Q: How does a small helical binder cover a long strip of greasy side chains interrupted by charged and polar ones? That is the problem posed by this site on the flagellar basal body rod protein FlgB.

Target: MFDSVTSLALESALDGLASRQRAIANNIANVNTPGYHARRVDFEAALTRSVANRDGKSAATTSTSLEPTRLDGSNVNLDTETLSNIDTVLRFQFATQAASGPFNSIRTALRSN

Starting minibinder: SSDDAARIKLFSEKLKGILEDLEKLKAALEKVEEELDDDDDDDEKKKRKKLIKKAKDLNKEASKQFAKKIEKLEELA

Backbone model:
């Protein structure tokens, strides 16, 4: 039913966005934790390459933010993290709508007549 | 097919995980919002409070949409 590359790419995108959302939540929860370095999750470039190679499977990469540290050693930028939260949730909404088409086709096929 | 039913179940489970993660994010945002509650009302703090409110409102709307989507997916299963 699903195109294999498209289905795997959607799964990879949702996994990447979920990982990013968890990192953002952890960063915000630790905004005032001494020595805490924010984490960032990147996956879109790797996913684009995977789709171009007719694969669709891709893993996200987590790295340490290079934002400047404060006197307590933390580098969490609350404004950046909040904007990233908004962007990530919007991408979730688009990704789940993109998945709706294949599910609707399955629904139609399962109905009698 | 059984593969299609398995994929529907997989997507439903991923959305449930996203809802759990949004609850953690809500708690984190509420904590930092409380820490901004003071009377030195400069423009930077005002902008930050508005941005956090915007994120909280979007997260709440998305949670409702994802919960609705989960219900529809479970009807297909």
């Amino acid at each position: 039913m699903f195109d294999s590359v498209t289905s795997l790419a959607l799964e990879s995108a949702l996994d990447g966005l979920a990982s990013r959302q968890r990192a953002i939540a952890n960063n915000i929860a630790n905004v005032n934790t001494p020595g805490y370095h924010a984490r960032r999750v990147d996956f879109e470039a790797a996913l684009t390459r995977s789709v171009a190679n007719r694969d669709g499977k891709s893993a996200a990469t987590t790295s340490t933010s290079l934002e400047p540290t404060r006197l307590d050693g933390s580098n969490v930028n609350l404004d950046t993290e909040t904007l990233s939260n908004i962007d990530t949730v919007l991408r979730f909404q688009f990704a789940t709508q993109a998945a709706s088409g294949p599910f609707n086709s399955i629904r139609t096929a399962l109905r009698s007549n | 097919s059984s593969d299609d039913a398995a994929r529907i179940k997989l997507f439903s489970e991923k959305l449930k995980g996203i809802l759990e993660d949004l609850e953690k994010l809500k708690a984190a945002l509420e904590k930092v919002e409380e820490e901004l509650d003071d009377d030195d009302d400069d423009d930077e703090k005002k902008k930050r409070k508005k941005l956090i409110k915007k994120a909280k409102d979007l997260n709440k709307e998305a949670s409702k949409q994802f919960a609705k989507k989960i219900e529809k997916l479970e009807e297909l299963a």

A: It lays two helices along the strip, setting hydrophobic residues against hydrophobic ones and offering salt bridges and hydrogen bonds elsewhere. All structures and binding effects here are computed, not measured, and may be mistaken.

Q: What does A5I do in the binder's first helix?

A: It ranks about level with the start, which remains the current lead. Neither alanine nor isoleucine makes steady contact with FlgB here.

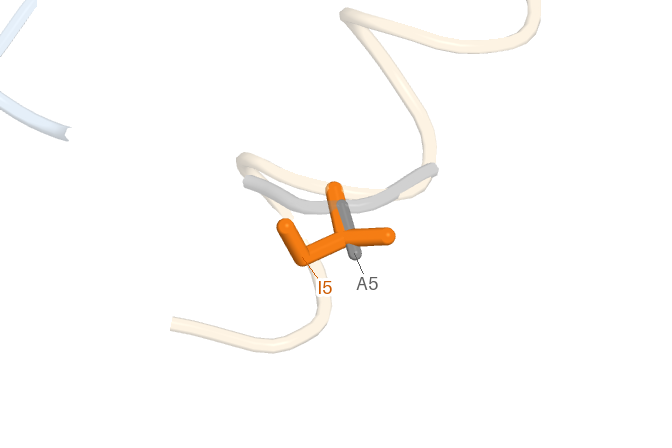
A5I, with no target residue near enough to draw; close-ups show old side chains in gray, new ones in orange and target residues in blue. Only one of the repeated predictions is pictured each time, with dashes for its possible hydrogen bonds; the description keeps to bonds found in a majority of the models.

Q: And K47R, in the second helix?

A: It is computed to be neutral and is left out. Arginine gains a salt bridge to target D79, but binder R48 already pairs with that aspartate, so another partner may add little.

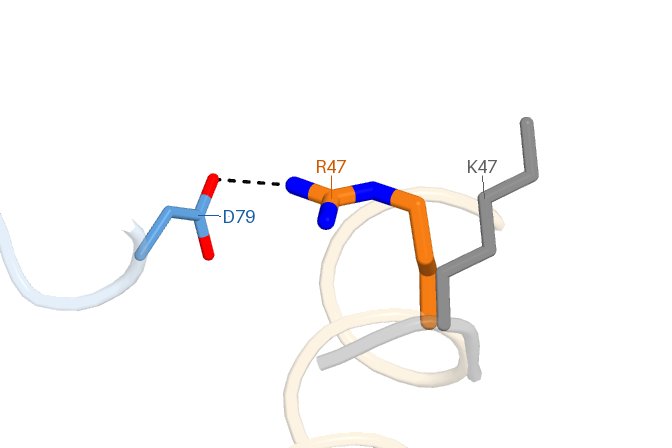
K47R with target D79.

Q: What about A62M, further along that helix?

A: It underperforms badly in silico. Alanine sits against target Q93, and methionine also reaches V89. Despite the added contact, the longer chain probably crowds a closely fitting spot.

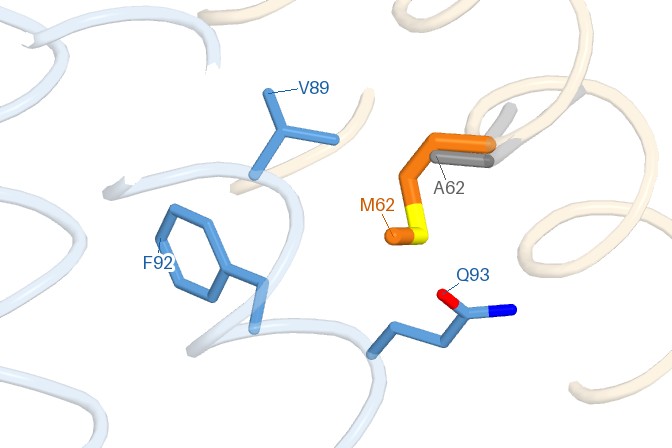
A62M with target V89, F92 and Q93.

Q: How does K14P fare in the first helix?

A: It is expected to reduce affinity sharply. Lysine lies along target E11 and L14 and forms a salt bridge with D15. Proline gives these up and, lacking a backbone NH, probably disturbs the helix.

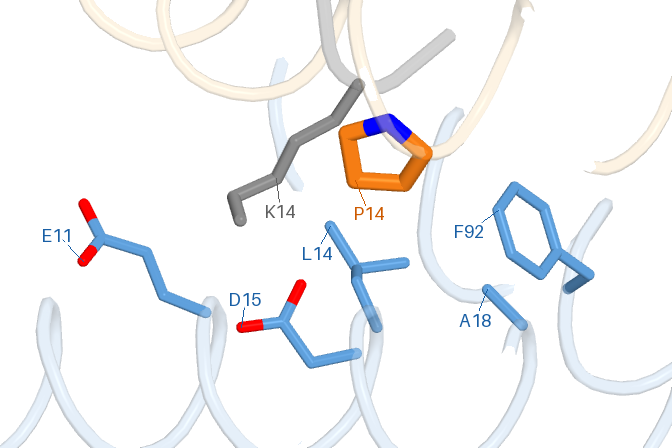
K14P with target E11, L14, D15, A18 and F92.

Q: What if L22F, E35K and L58A come together, across both helices?

A: The design ranks lower. F22 adds target F92 to its contact with Q21, but K35 loses the hydrogen bond to target N32, and A58 largely vacates leucine's place on target I86, V89 and L90. The blame cannot be divided.

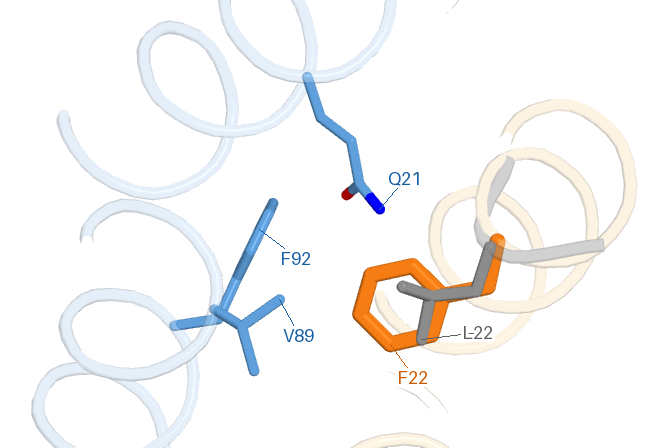
L22F with target Q21, V89 and F92.

Q: And Q65I, in the second helix?

A: That mutation is computed to be unfavorable. Glutamine hydrogen-bonds to target Q93, whereas isoleucine has no polar group to offer and only grazes it.

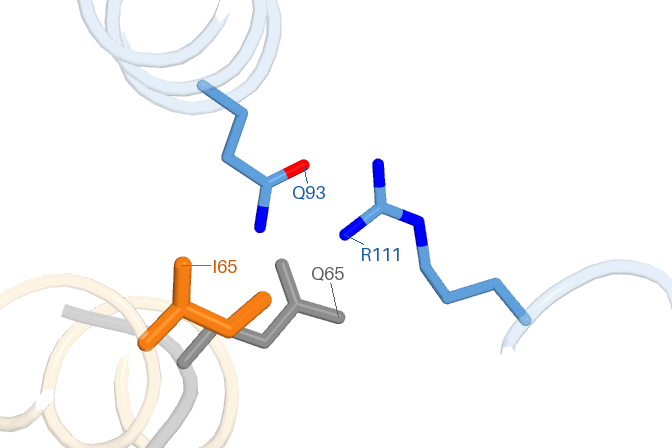
Q65I with target Q93 and R111.

Q: What comes of combining D4L, K47R and A77L?

A: This design outperforms the start in silico and becomes the current lead. Early in the first helix, L4 covers target F103 as well as the I106 that aspartate touched, bringing a hydrocarbon to a greasy patch. R47 again pairs with target D79, while terminal L77 makes no steady contact. Since K47R alone is neutral, D4L is a plausible contributor, though it is not isolated.

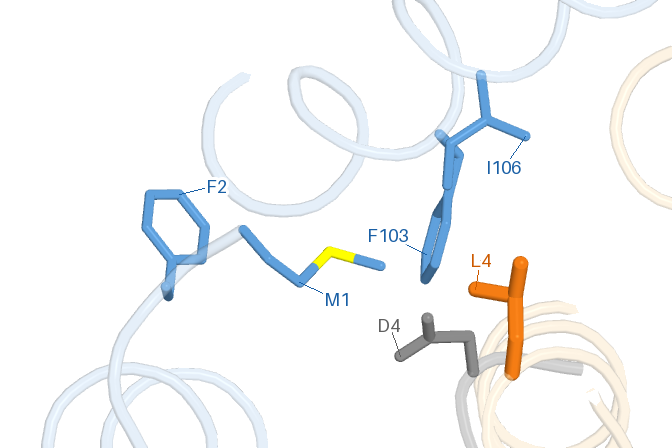
D4L with target M1, F2, F103 and I106.

Q: How about adding only L22F, in the first helix?

A: It ranks below the current lead. Phenylalanine presses on target Q21 and V89, which leucine only brushes, but binder F11 and L15 lose target T96, and binder F66 loses Q93. In these surroundings the ring may shift neighboring packing.

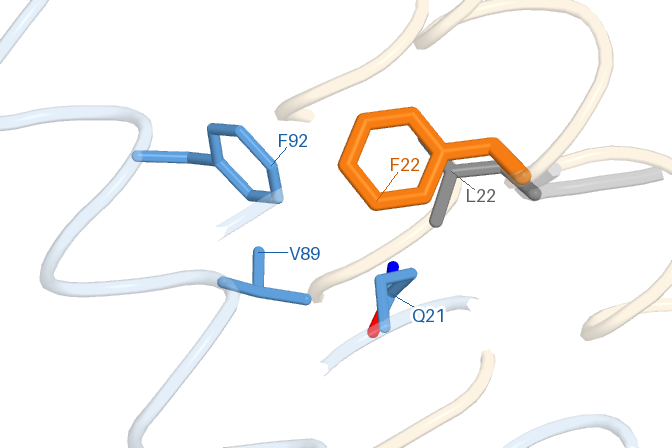
L22F with target Q21, V89 and F92.

Q: And L19I, in the same helix?

A: It is expected to enhance affinity and joins the current lead. Neither side chain steadily touches FlgB. Binder K69 gains a hydrogen bond to target Q97 and binder R7 loses one to S7, so the contacts give no clear explanation.

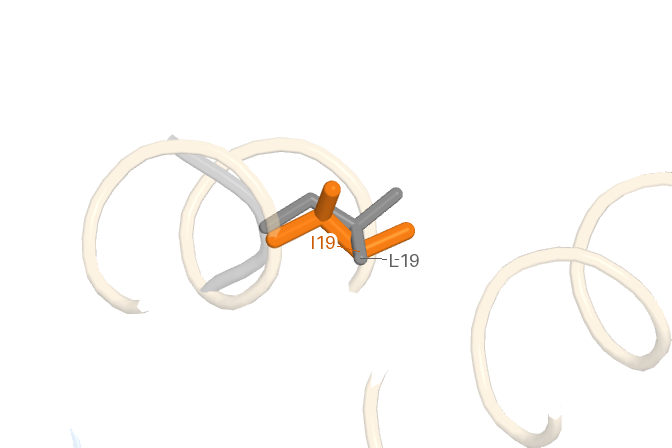
L19I, with no target residue near enough to draw.

Q: What happens with L22F, L25A and loop mutation D39M?

A: The ranking hardly moves, and the current lead stays. F22 extends from target Q21 to V89 and F92. Binder A25 keeps target A25 but gives up N85, and M39 has no steady partner. Opposing effects could be canceling.

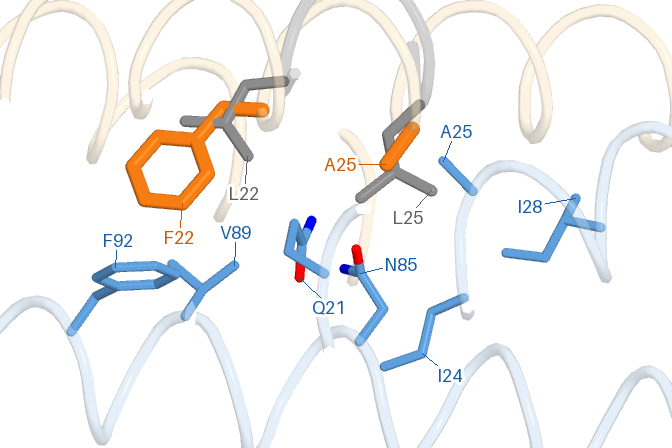
L25A and L22F with target Q21, I24, A25, I28, N85, V89 and F92.

Q: What about L51R, A55Y and L58Y, all in the second helix?

A: Together they are computed to be strongly unfavorable. R51 trades packing on target T82 and L83 for a salt bridge to D79, which binder R47 loses. Y55 keeps target I86 and adds a hydrogen bond to T82, while Y58 keeps target I86 and V89 but loses L90. Charge and bulky rings seem ill suited to this mostly aliphatic stretch, though no single mutation can be blamed.

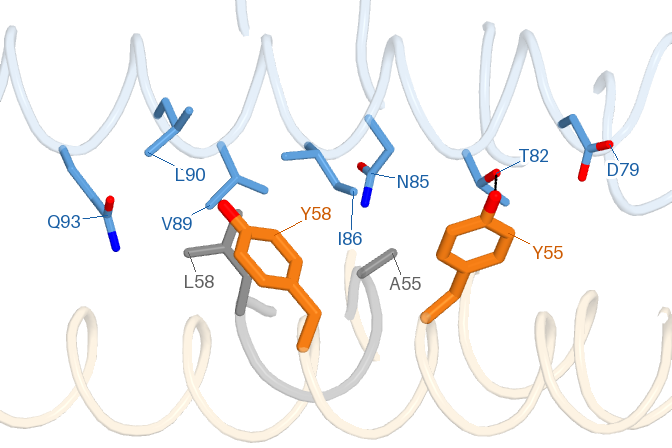
L58Y and A55Y with target D79, T82, N85, I86, V89, L90 and Q93.

Q: And L4H, L58G and E75K?

A: The combination underperforms in silico. H4 leaves target F103 and I106, G58 has no side chain to cover target I86, V89 and L90, and K75 forfeits glutamate's salt bridge to target R107. Any of these losses could matter.

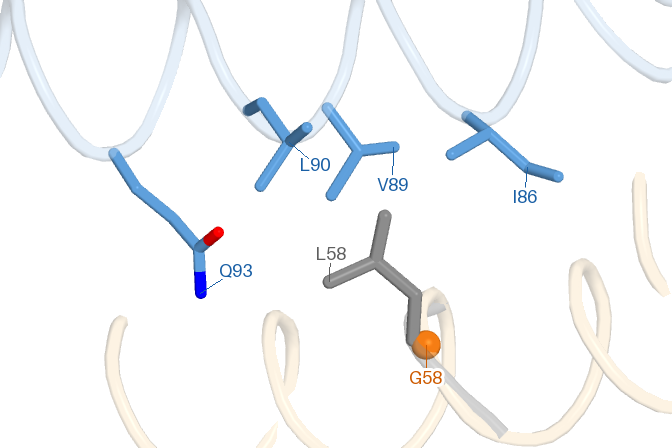
L58G with target I86, V89, L90 and Q93.

Q: What does L25A do alone, in the first helix?

A: It ranks higher, giving a new current lead. Leucine touches target A25 and N85, whereas alanine rests on target A25 and Q21. Binder L22 now meets target V89, and binder R48 meets L78, suggesting that a smaller residue lets the helices settle better. L22F may have masked this benefit in the earlier combination.

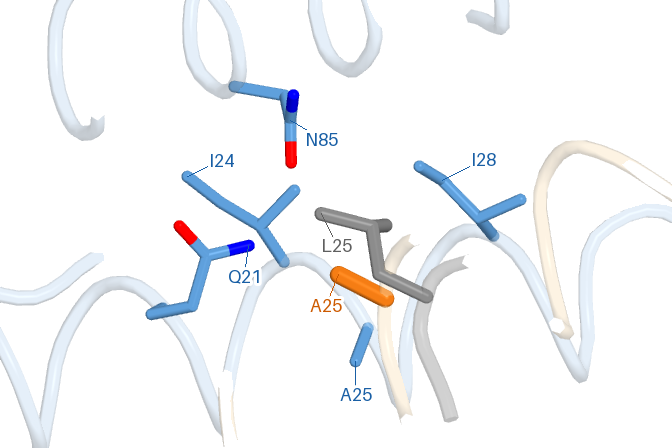
L25A with target Q21, I24, A25, I28 and N85.

Q: How does I18R compare, in the same helix?

A: It is computed to make little difference and is not kept. Arginine preserves isoleucine's contact with target F92 and adds a hydrogen bond to Q21, but binder L22 loses target V89, perhaps evening things out.

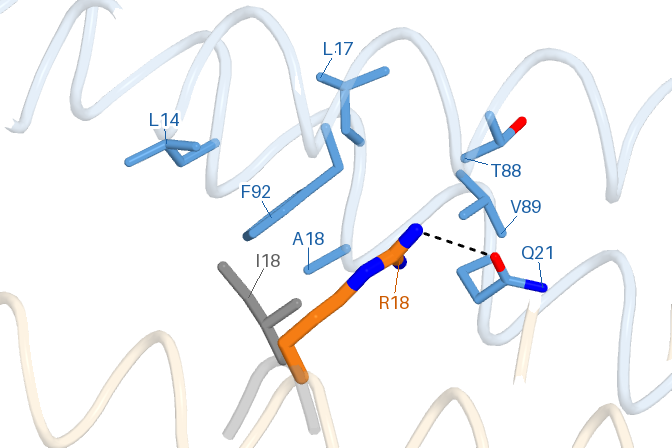
I18R with target L14, L17, A18, Q21, T88, V89 and F92.

Q: And R7I, L15I and K72E together?

A: They are expected to reduce affinity. In the first helix, I7 touches target F2 in place of F103, and I15 loses target T96. In the second, E72 loses lysine's packing and backbone hydrogen bond with target R107, despite the complementary charge. Their separate effects are unknown.

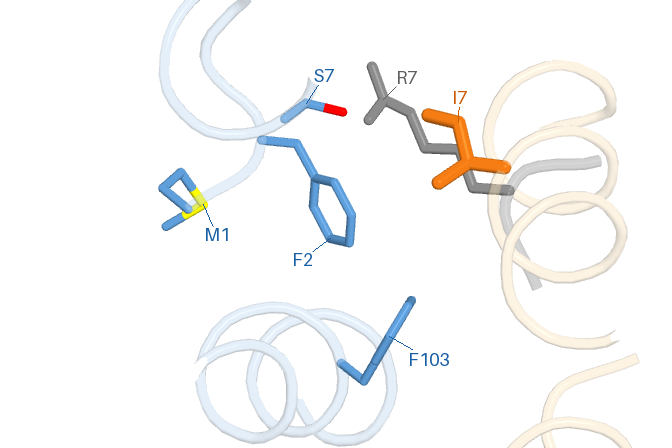
R7I with target M1, F2, S7 and F103.

Q: What about V32P, late in the first helix?

A: It ranks far lower. Valine rests on target L78, while proline makes no steady contact, and binder R48 loses L78 too. A distorted helix is a likely cause.

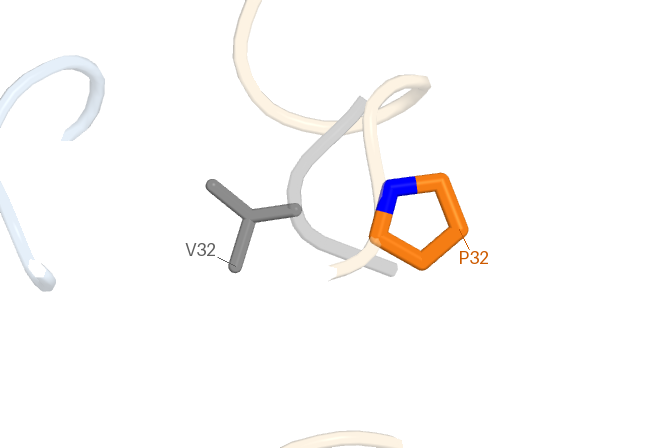
V32P, with the old binder laid onto the new pose and no target residue near enough to draw.

Q: And R7Y, early in that helix?

A: It ties with the current lead in silico and is not adopted. Tyrosine gives up arginine's contact with target F103 and only skims L10 and A99. Binder F11 gains target L14 and T96, which may compensate.

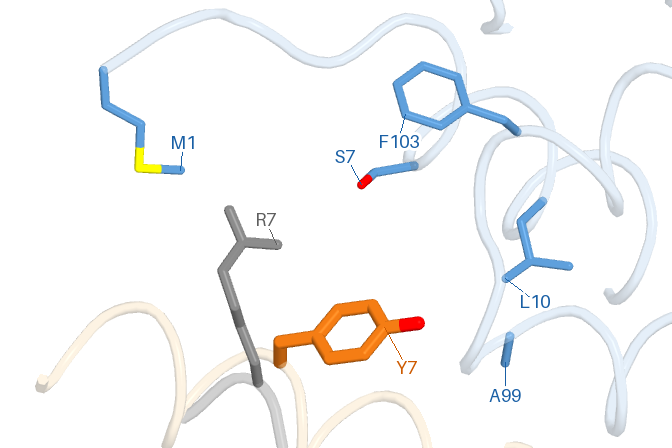
R7Y with target M1, S7, L10, A99 and F103.

Q: Which design is best overall?

A: The one carrying D4L, L19I, L25A, K47R and A77L. It ranks far above the start, and its interface is predicted with confidence.

Final design: SSDLAARIKLFSEKLKGIIEDLEKAKAALEKVEEELDDDDDDDEKKRRKKLIKKAKDLNKEASKQFAKKIEKLEELL

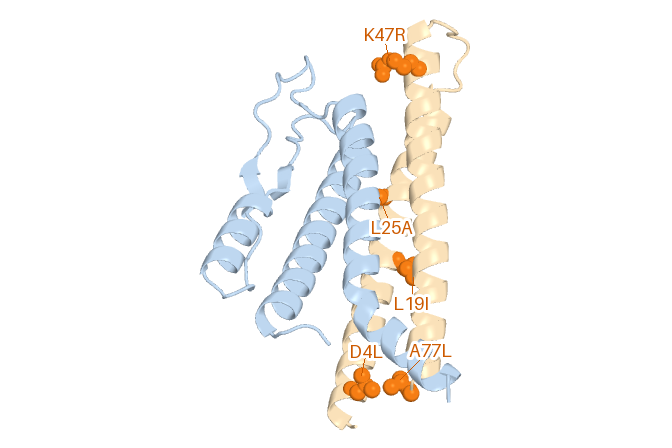
The final complex, with the target in pale blue, the binder in pale orange and side chains that differ from the start as orange spheres.

Q: So what does this target want from a binder?

A: The predictions favor a hydrophobic seam with closely matched side chain sizes. Binder L4, I8, F11 and L73 gather around target F103, binder I18 and F66 cover target F92, binder V32 meets target L78, and binder L51, A55 and L58 surround target I86. Alanine is preferred over leucine at binder position 25 and over methionine at 62. Isoleucine is favored at 19, for unclear reasons.

The favored design also supplies polar partners: binder K14 for target D15, D21 for target R22, E35 for target N32, R47 and R48 for target D79, Q65 for target Q93, and E75 for target R107. Of these, K14 and Q65 have support from single mutations, though proline complicates the case for K14.

The predictions argue against prolines in the first helix, phenylalanine alone at binder position 22 and, more tentatively, replacing binder L58. Added contacts by themselves do not ensure higher predicted affinity.